A binder at this site has to cover a helical surface where leucines, isoleucines and a phenylalanine lie among acidic residues and lysines, so it must bury hydrocarbon without stranding charge. The target is a chemotaxis protein from Campylobacterales, and the binder is a 113-residue nanobody. Every structure and binding effect here is computed rather than measured.

Target sequence: MAIDNSSYDSLENTYVKIQEFFDKNQLKAEHSAMIVKHEELAELLESFDVEALEEQSKDINALHKQLDEIKEVSEKIVENLNDVGDSVSSATKVASGLDEVFLKITKIIV

Starting nanobody: DVQLVESGGGLVQPGGSLRLSCAASESDLSGYAIAWYRQGPGEQRELVAVIINEDLTAYADSVKGRFTISRDNAKNMVYLLMSNLRPEDTAVYYCNRWLGSPWGQGTQVTVSS

Folding the sequences together gives this model.
């Protein structure tokens, strides 16, 4: 099967957009959750391998649905970074979105 | 870096239960996704359970319905309640940040009659 890396690409884009947010803003204690989860996303990207997941999958259609859901959540995180609200509200929404990504990925790999 | 110490392992008969504990000495765990891993004899370390926040948990298929991960932020603890233990659950159990390092010494769980 041809490898569709769009979920990986979306997660990588989310990582980059969060880094751009850090570059544009003075980081404060209120950003600590986002900072930790951004580093966790970096660690995830080092191990996230769609081809390996497909080779190990018992149900490829379920895997593809799960990957699509991860992509959707990842894209929503970027939308939340683009909101004009204060940086604390954005950090909270981003941290919650990253938790959802991590949960969905954990359910695939466990 | 968050330093975590595992405890609560021991020898138990098949069908028995144990509760493992994961403590941090220097850091507040409440902001971190915490996972339990295990490594059986001659095997690679595998992910067993993750608690991402109080309400978001995931489990390996081999332990679903038998193991429960939980956290008590007031005590700064994460737990793994293991029920209906089987010989194949025999392993050294480690807690860590999800995807984190370094690893502690772990706690041995041995399931044998």
């Amino acid at each position: 099967m041809a490898i569709d890396n769009s979920s990986y690409d979306s997660l990588e884009n989310t990582y980059v957009k969060i880094q751009e947010f850090f570059d544009k803003n003075q980081l404060k204690a209120e950003h600590s959750a986002m900072i930790v989860k951004h580093e966790e996303l970096a660690e995830l990207l080092e191990s996230f391998d769609v081809e390996a997941l497909e080779e190990q999958s018992k149900d490829i259609n379920a895997l593809h649905k799960q990957l699509d859901e991860i992509k959707e959540v990842s894209e929503k995180i970027v939308e939340n970074l683009n909101d004009v609200g204060d940086s604390v509200s954005s950090a909270t929404k981003v941290a919650s979105g990253l938790d959802e990504v991590f949960l969905k990925i954990t359910k695939i790999i466990v | 870096d968050v330093q975590l110490v595992e405890s609560g392992g021991g020898l138990v008969q098949p069908g028995g239960s144990l509760r493992l504990s994961c403590a941090a000495s220097e850091s507040d765990l409440s902001g971190y996704a915490i996972a339990w891993y295990r490594q059986g004899p001659g095997e690679q370390r595998e992910l067993v359970a993750v608690i991402i926040n109080e309400d978001l948990t995931a489990y390996a298929d081999s332990v679903k319905g038998r193991f429960t991960i939980s956290r008590d932020n007031a005590k700064n603890m994460v737990y793994l309640l293991m029920s209906n233990l089987r010989p194949e659950d025999t392993a050294v159990y480690y807690c860590n940040r999800w995807l984190g390092s370094p690893w502690g010494q772990g706690t041995q769980v041995t399931v044998s009659s």

Numbering runs sequentially along each chain, not by an antibody scheme. Each design modifies the best so far, the incumbent, which is initially the starting nanobody.

The first design combines I52→K, T57→I and Y59→W in CDR2. The binder's I52 rests on the target's D99, F102 and L103, while T57 and Y59 only graze target L103 and V110, respectively. This variant is predicted to bind far worse. No reliable pose emerges; a lysine against F102 and L103 is a plausible liability, but the changes cannot be separated.

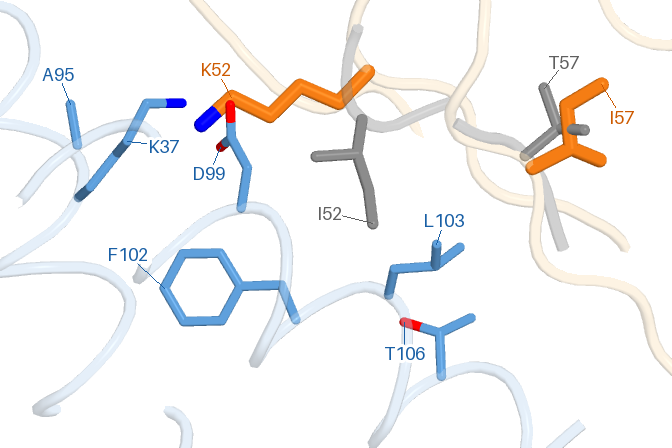
I52→K and T57→I laid onto the earlier pose near target D99, F102 and L103, with old side chains gray, new ones orange and target residues blue. Here and below, any dashes link polar atoms that lie close in one sampled model; the text follows the consensus of the predictions, so the two can differ.

Next come A33→W in CDR1 and L99→I and G100→L in CDR3. The binder's A33 brushes target E40, its L99 lies against target E43 and L44, and G100 has no steady partner. Predicted binding comes out far weaker than for the incumbent. The binder cannot be placed with confidence, so crowding by the tryptophan is only a guess.

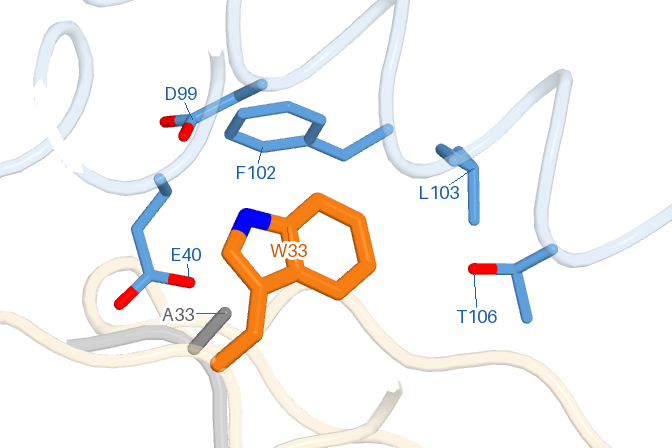
A33→W near target E40, F102 and T106.

Another design joins A33→T, I52→V and D55→E. The binder's A33 skims target E40, I52 covers target D99, F102 and L103, and D55 makes no lasting contact. According to the prediction, these changes make the binder better at holding the target. T33 hydrogen-bonds to target E40, with a backbone bond as well; V52 keeps the isoleucine's partners, E55 stays free, and the binder's W98 gains target I109. A small hydroxyl meeting a carboxylate is the likeliest benefit, though it is not isolated. All three changes carry forward.

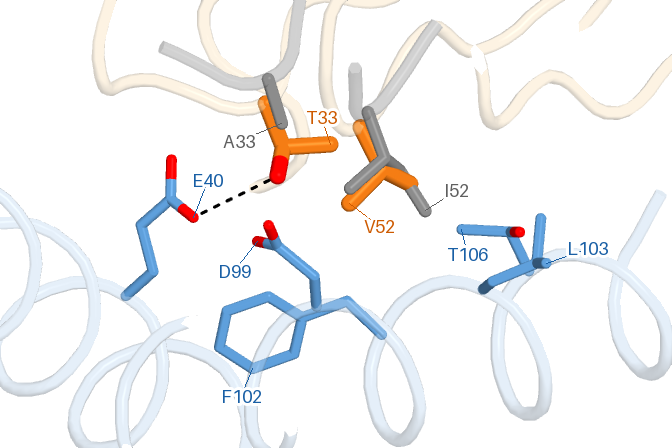
I52→V and A33→T with target E40, D99, F102 and L103.

T57→K alone replaces a threonine that lightly touches target L103 and K107. The computed effect on binding is strongly negative. The lysine still grazes L103, but the binder's V52 loses target F102 and its W98 loses target I109. The light contacts at 57 do not explain so large a cost.

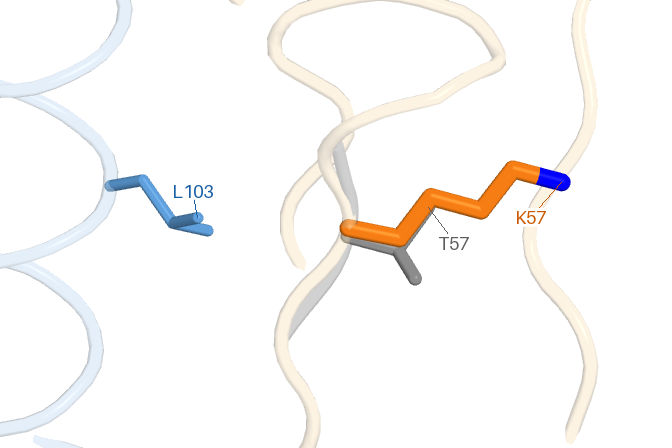
T57→K beside target L103.

Y32→R, L56→E and T57→W come together. The binder's Y32 leans on target V36, L56 on target L103, and T57 skims target L103 and K107. The variant probably binds worse, going by the model. R32 forms salt bridges with target E39 and E43, and V52 gains a backbone hydrogen bond to target K37. However, E56 sits near the like-charged target D99, W57 finds no steady partner, and W98 loses target I109. The new polar contacts apparently cannot cover the combined cost.

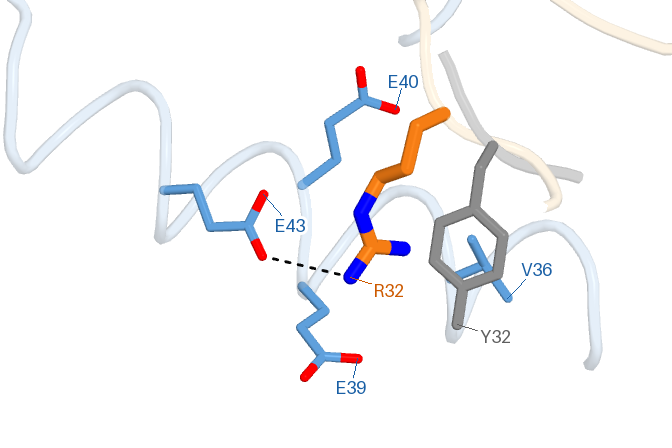
Y32→R with target V36, E39 and E43.

The next design has L56→F, Y59→F and L99→K. The binder's L56 contacts target L103, Y59 brushes target V110, and L99 meets target E43 and L44. Modelled binding comes out much weaker than for the incumbent. There is no trustworthy pose to interpret; lysine might suit E43, but could be a poor neighbor for L44.

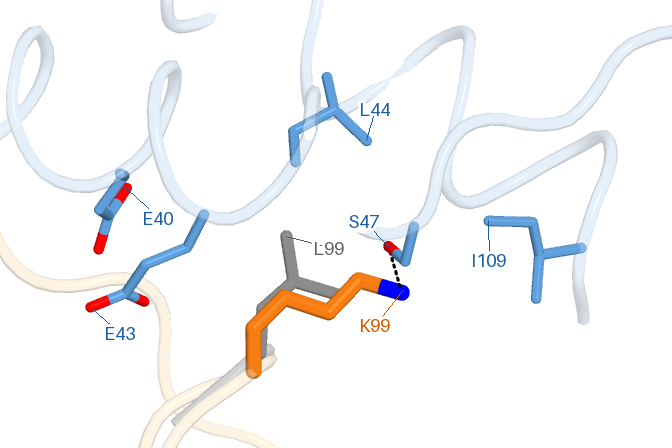
L99→K near target E40, E43 and L44.

Y59→W, taken alone, enlarges a ring that just reaches target V110. The prediction is that it makes the binder worse at holding the target. Tryptophan touches V110 just as lightly, so the contacts leave the loss unexplained.

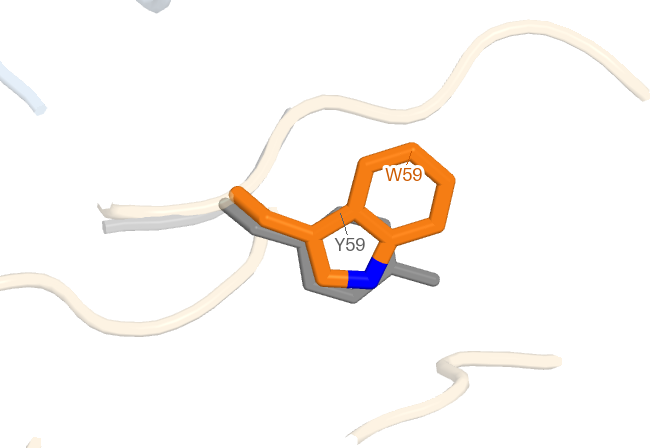
Y59→W, with no target residue close enough to be drawn.

L56→F now accompanies A58→H and R97→N. The binder's L56 lies on target L103, A58 grazes target L103, T106, K107 and V110, and R97 forms a salt bridge with target E43. The predicted effect is strongly negative. No dependable pose results; giving up the salt bridge and adding bulk in CDR2 may both contribute.

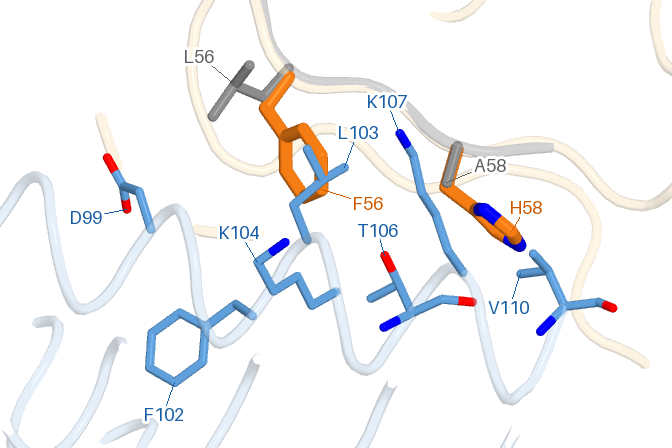
A58→H and L56→F laid onto the earlier pose near target L103, T106 and K107.

A58→K by itself lengthens the side chain that skims target L103, T106, K107 and V110. The variant is expected to bind far worse. K58 settles against L103 and the pose shifts: binder T33 gains target F102, and binder Y37 gains target I109 and V110. Meanwhile binder G31, Y32 and L47 lose target K37, V36 and I109, respectively. I infer that the original pose has little room at 58.

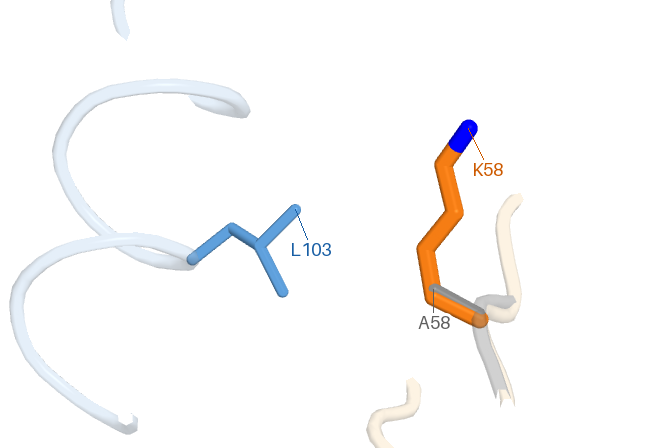
A58→K beside target L103, with the old binder laid onto the new pose.

G31→F alters a CDR1 residue whose contact is a backbone hydrogen bond to target K37. With it, predicted binding comes out stronger than for the incumbent. The bond survives, and the ring lies over target S32, A33 and V36, whose small side chains presumably leave it room to bury new surface. F31 carries forward.

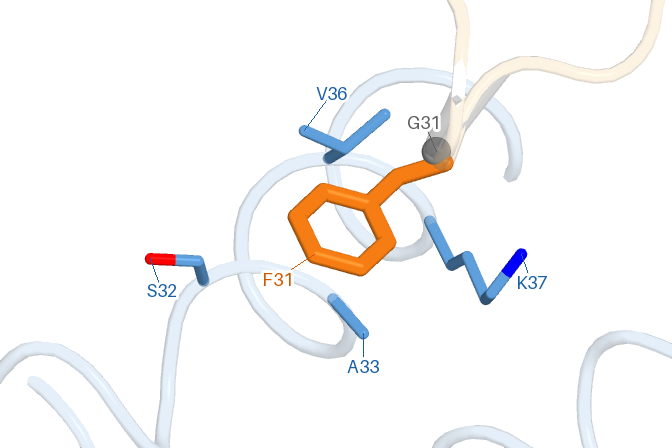
G31→F with target S32, A33, V36 and K37.

Y32→N, T57→L and R97→M follow. The binder's Y32 rests on target V36, T57 brushes target L103 and K107, and R97 pairs with target E43. According to the prediction, the set makes the binder much worse at holding the target. N32 only grazes target V36 and E40, L57 skims L103, M97 has no steady partner, and W98 loses target L44. Lost packing and lost charge pairing probably add up.

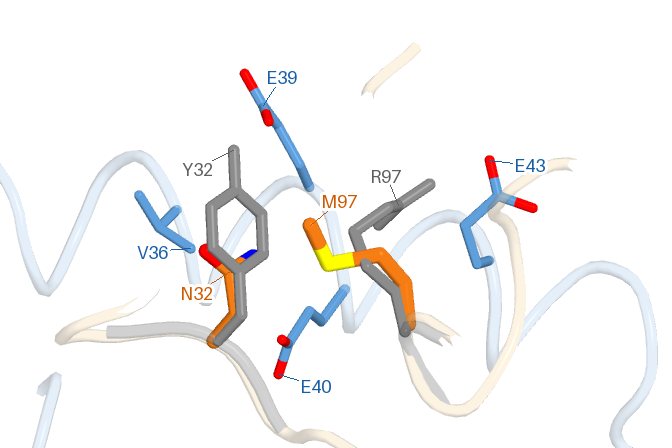
Y32→N and R97→M with target V36, E40 and E43.

Another design combines L56→T, R97→Q and W98→I. Here the binder's L56 contacts target D99 and L103, R97 bridges to target E43, and W98 spans target L44, F102, I105, T106 and I109. The modelled effect on binding is strongly negative. T56 disengages, Q97 only brushes target E40 and E43, and I98 keeps just F102 and T106. Binder Y32 and L47 gain packing, but V52 and L99 lose some, and binder D1 approaches the like-charged target E43. The shrunken nonpolar contact and missing salt bridge are both suspects.

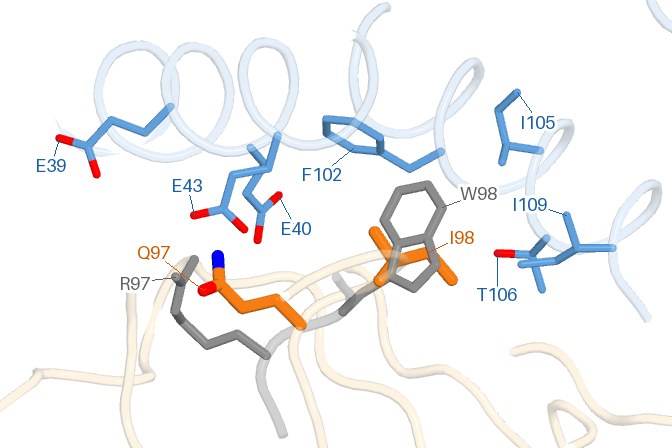
W98→I and R97→Q with target E43, F102, T106 and I109.

W98→F alone trims the ring system that reaches target L44, F102, I105, T106 and I109. This variant is predicted to bind far worse. Phenylalanine keeps I105, T106 and I109 but not L44 or F102, and the binder's L99 loses target E43. Aromatic character seems insufficient without the reach of the indole.

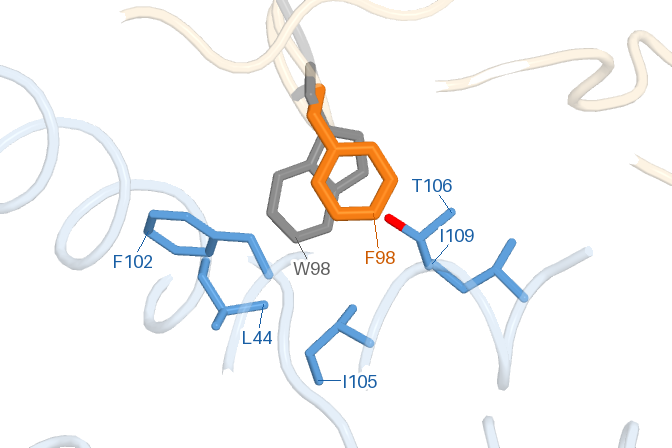
W98→F among target L44, F102, I105, T106 and I109.

Next are L29→I and I34→M in CDR1, with N53→T in CDR2. The binder's L29 and I34 have no steady target contact, while N53 hydrogen-bonds to target D99. Computed binding comes out stronger than for the incumbent. I29 and M34 remain uninvolved, T53 rests against D99 in place of the hydrogen bond, and the binder's A58 gains packing with target K107. The loops may sit more snugly, but the contacts do not settle which change helps. All three carry forward.

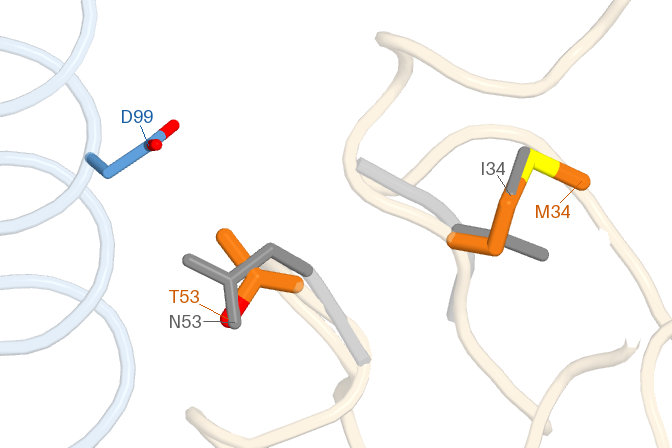
N53→T and I34→M, with target D99.

F31→G, T33→S and L99→G each shorten a side chain. The binder's F31 covers target S32, A33 and V36 and bonds to target K37, T33 bonds to target E40, and L99 meets target E43 and L44. The prediction is that they leave the binder far worse at holding the target. G31 and S33 keep the hydrogen bonds, and binder Y32 adds one to target E39. But the ring's packing is gone, G99 merely grazes E43, and binder A58 loses target K107. Lost nonpolar burial is the likely cause.

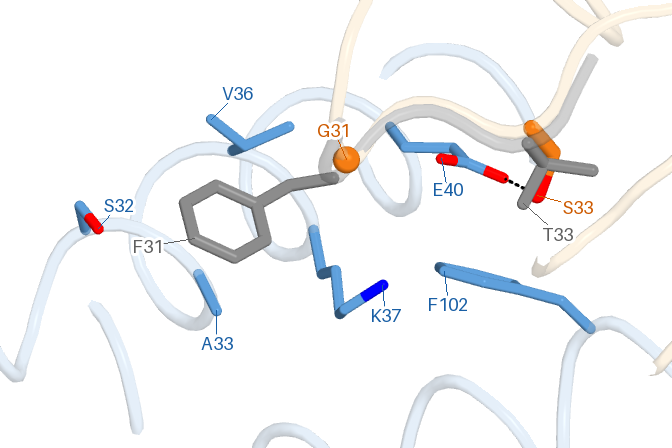
F31→G and T33→S with target S32, A33, V36, K37 and E40.

V50→L, T53→P and L56→Y all fall in CDR2, where the old residues contact target T106, D99 and L103, respectively. The predicted effect on binding is strongly negative. The model finds no credible pose, so extra bulk and a proline-constrained backbone remain conjectures.

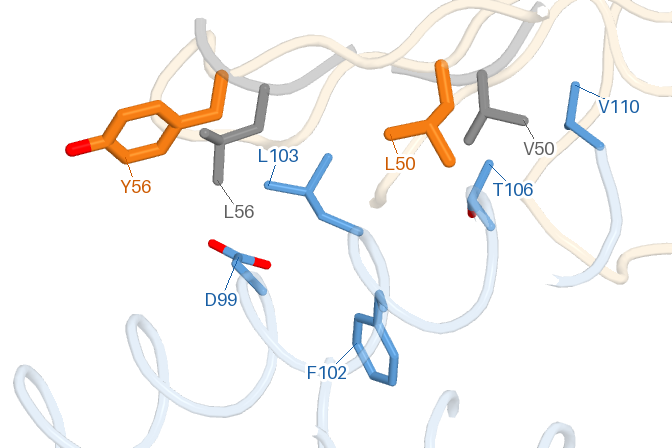
V50→L and L56→Y near target D99, L103 and T106.

W98→V replaces the indole lying across target L44, F102, I105, T106 and I109. The variant probably binds far worse, according to the model. Valine retains only T106, and binder V52, T53 and A58 lose target F102, D99 and T106, respectively. As with the other smaller residues at 98, the losses spread, suggesting that tryptophan helps seat its neighbors.

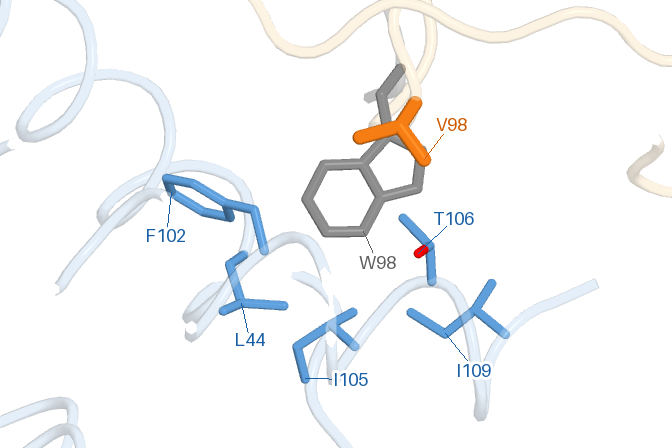
W98→V among target L44, F102, I105, T106 and I109.

L56→D puts a carboxylate where leucine lies against target L103. Predicted binding comes out about equal to the incumbent's, and leucine stays. Aspartate still contacts L103, so this position seems to tolerate an acid, which cautions against blaming the earlier L56→E for that design's loss.

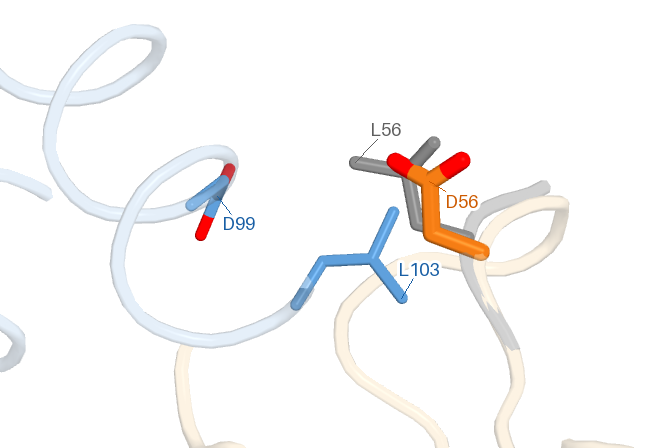
L56→D beside target D99 and L103.

The best design overall carries L29→I, G31→F, A33→T, I34→M, I52→V, N53→T and D55→E. It has a confidently modelled interface and is predicted to bind far better than the start.

Final nanobody: DVQLVESGGGLVQPGGSLRLSCAASESDISFYTMAWYRQGPGEQRELVAVIVTEELTAYADSVKGRFTISRDNAKNMVYLLMSNLRPEDTAVYYCNRWLGSPWGQGTQVTVSS

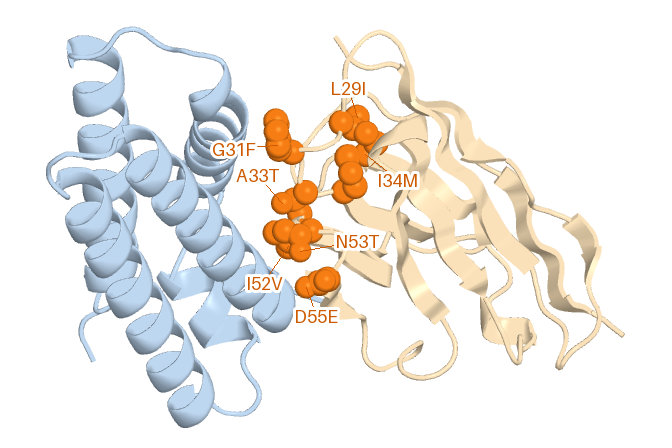
The final complex, target pale blue and binder pale orange, with side chains that differ from the start as orange spheres.

The predictions favor a broad nonpolar interface centered on the binder's W98, which reaches target L44, F102, I105, T106 and I109. Around it, binder L99 covers target E43 and L44, framework L47 covers target I109 and V110, and compact residues at binder positions 50, 52, 53 and 58 follow the target helix from D99 to K107. In CDR1 they favor F31 over target S32, A33 and V36, with Y32 also on V36. The target's acids appear best met by a small hydroxyl at binder 33 for E40 and an arginine at binder 97 for E43, though neither was tested alone. On the binder, the predictions argue against shrinking W98, putting lysine at 57 or 58, or enlarging Y59 to tryptophan, while position 56 accepts either leucine or aspartate.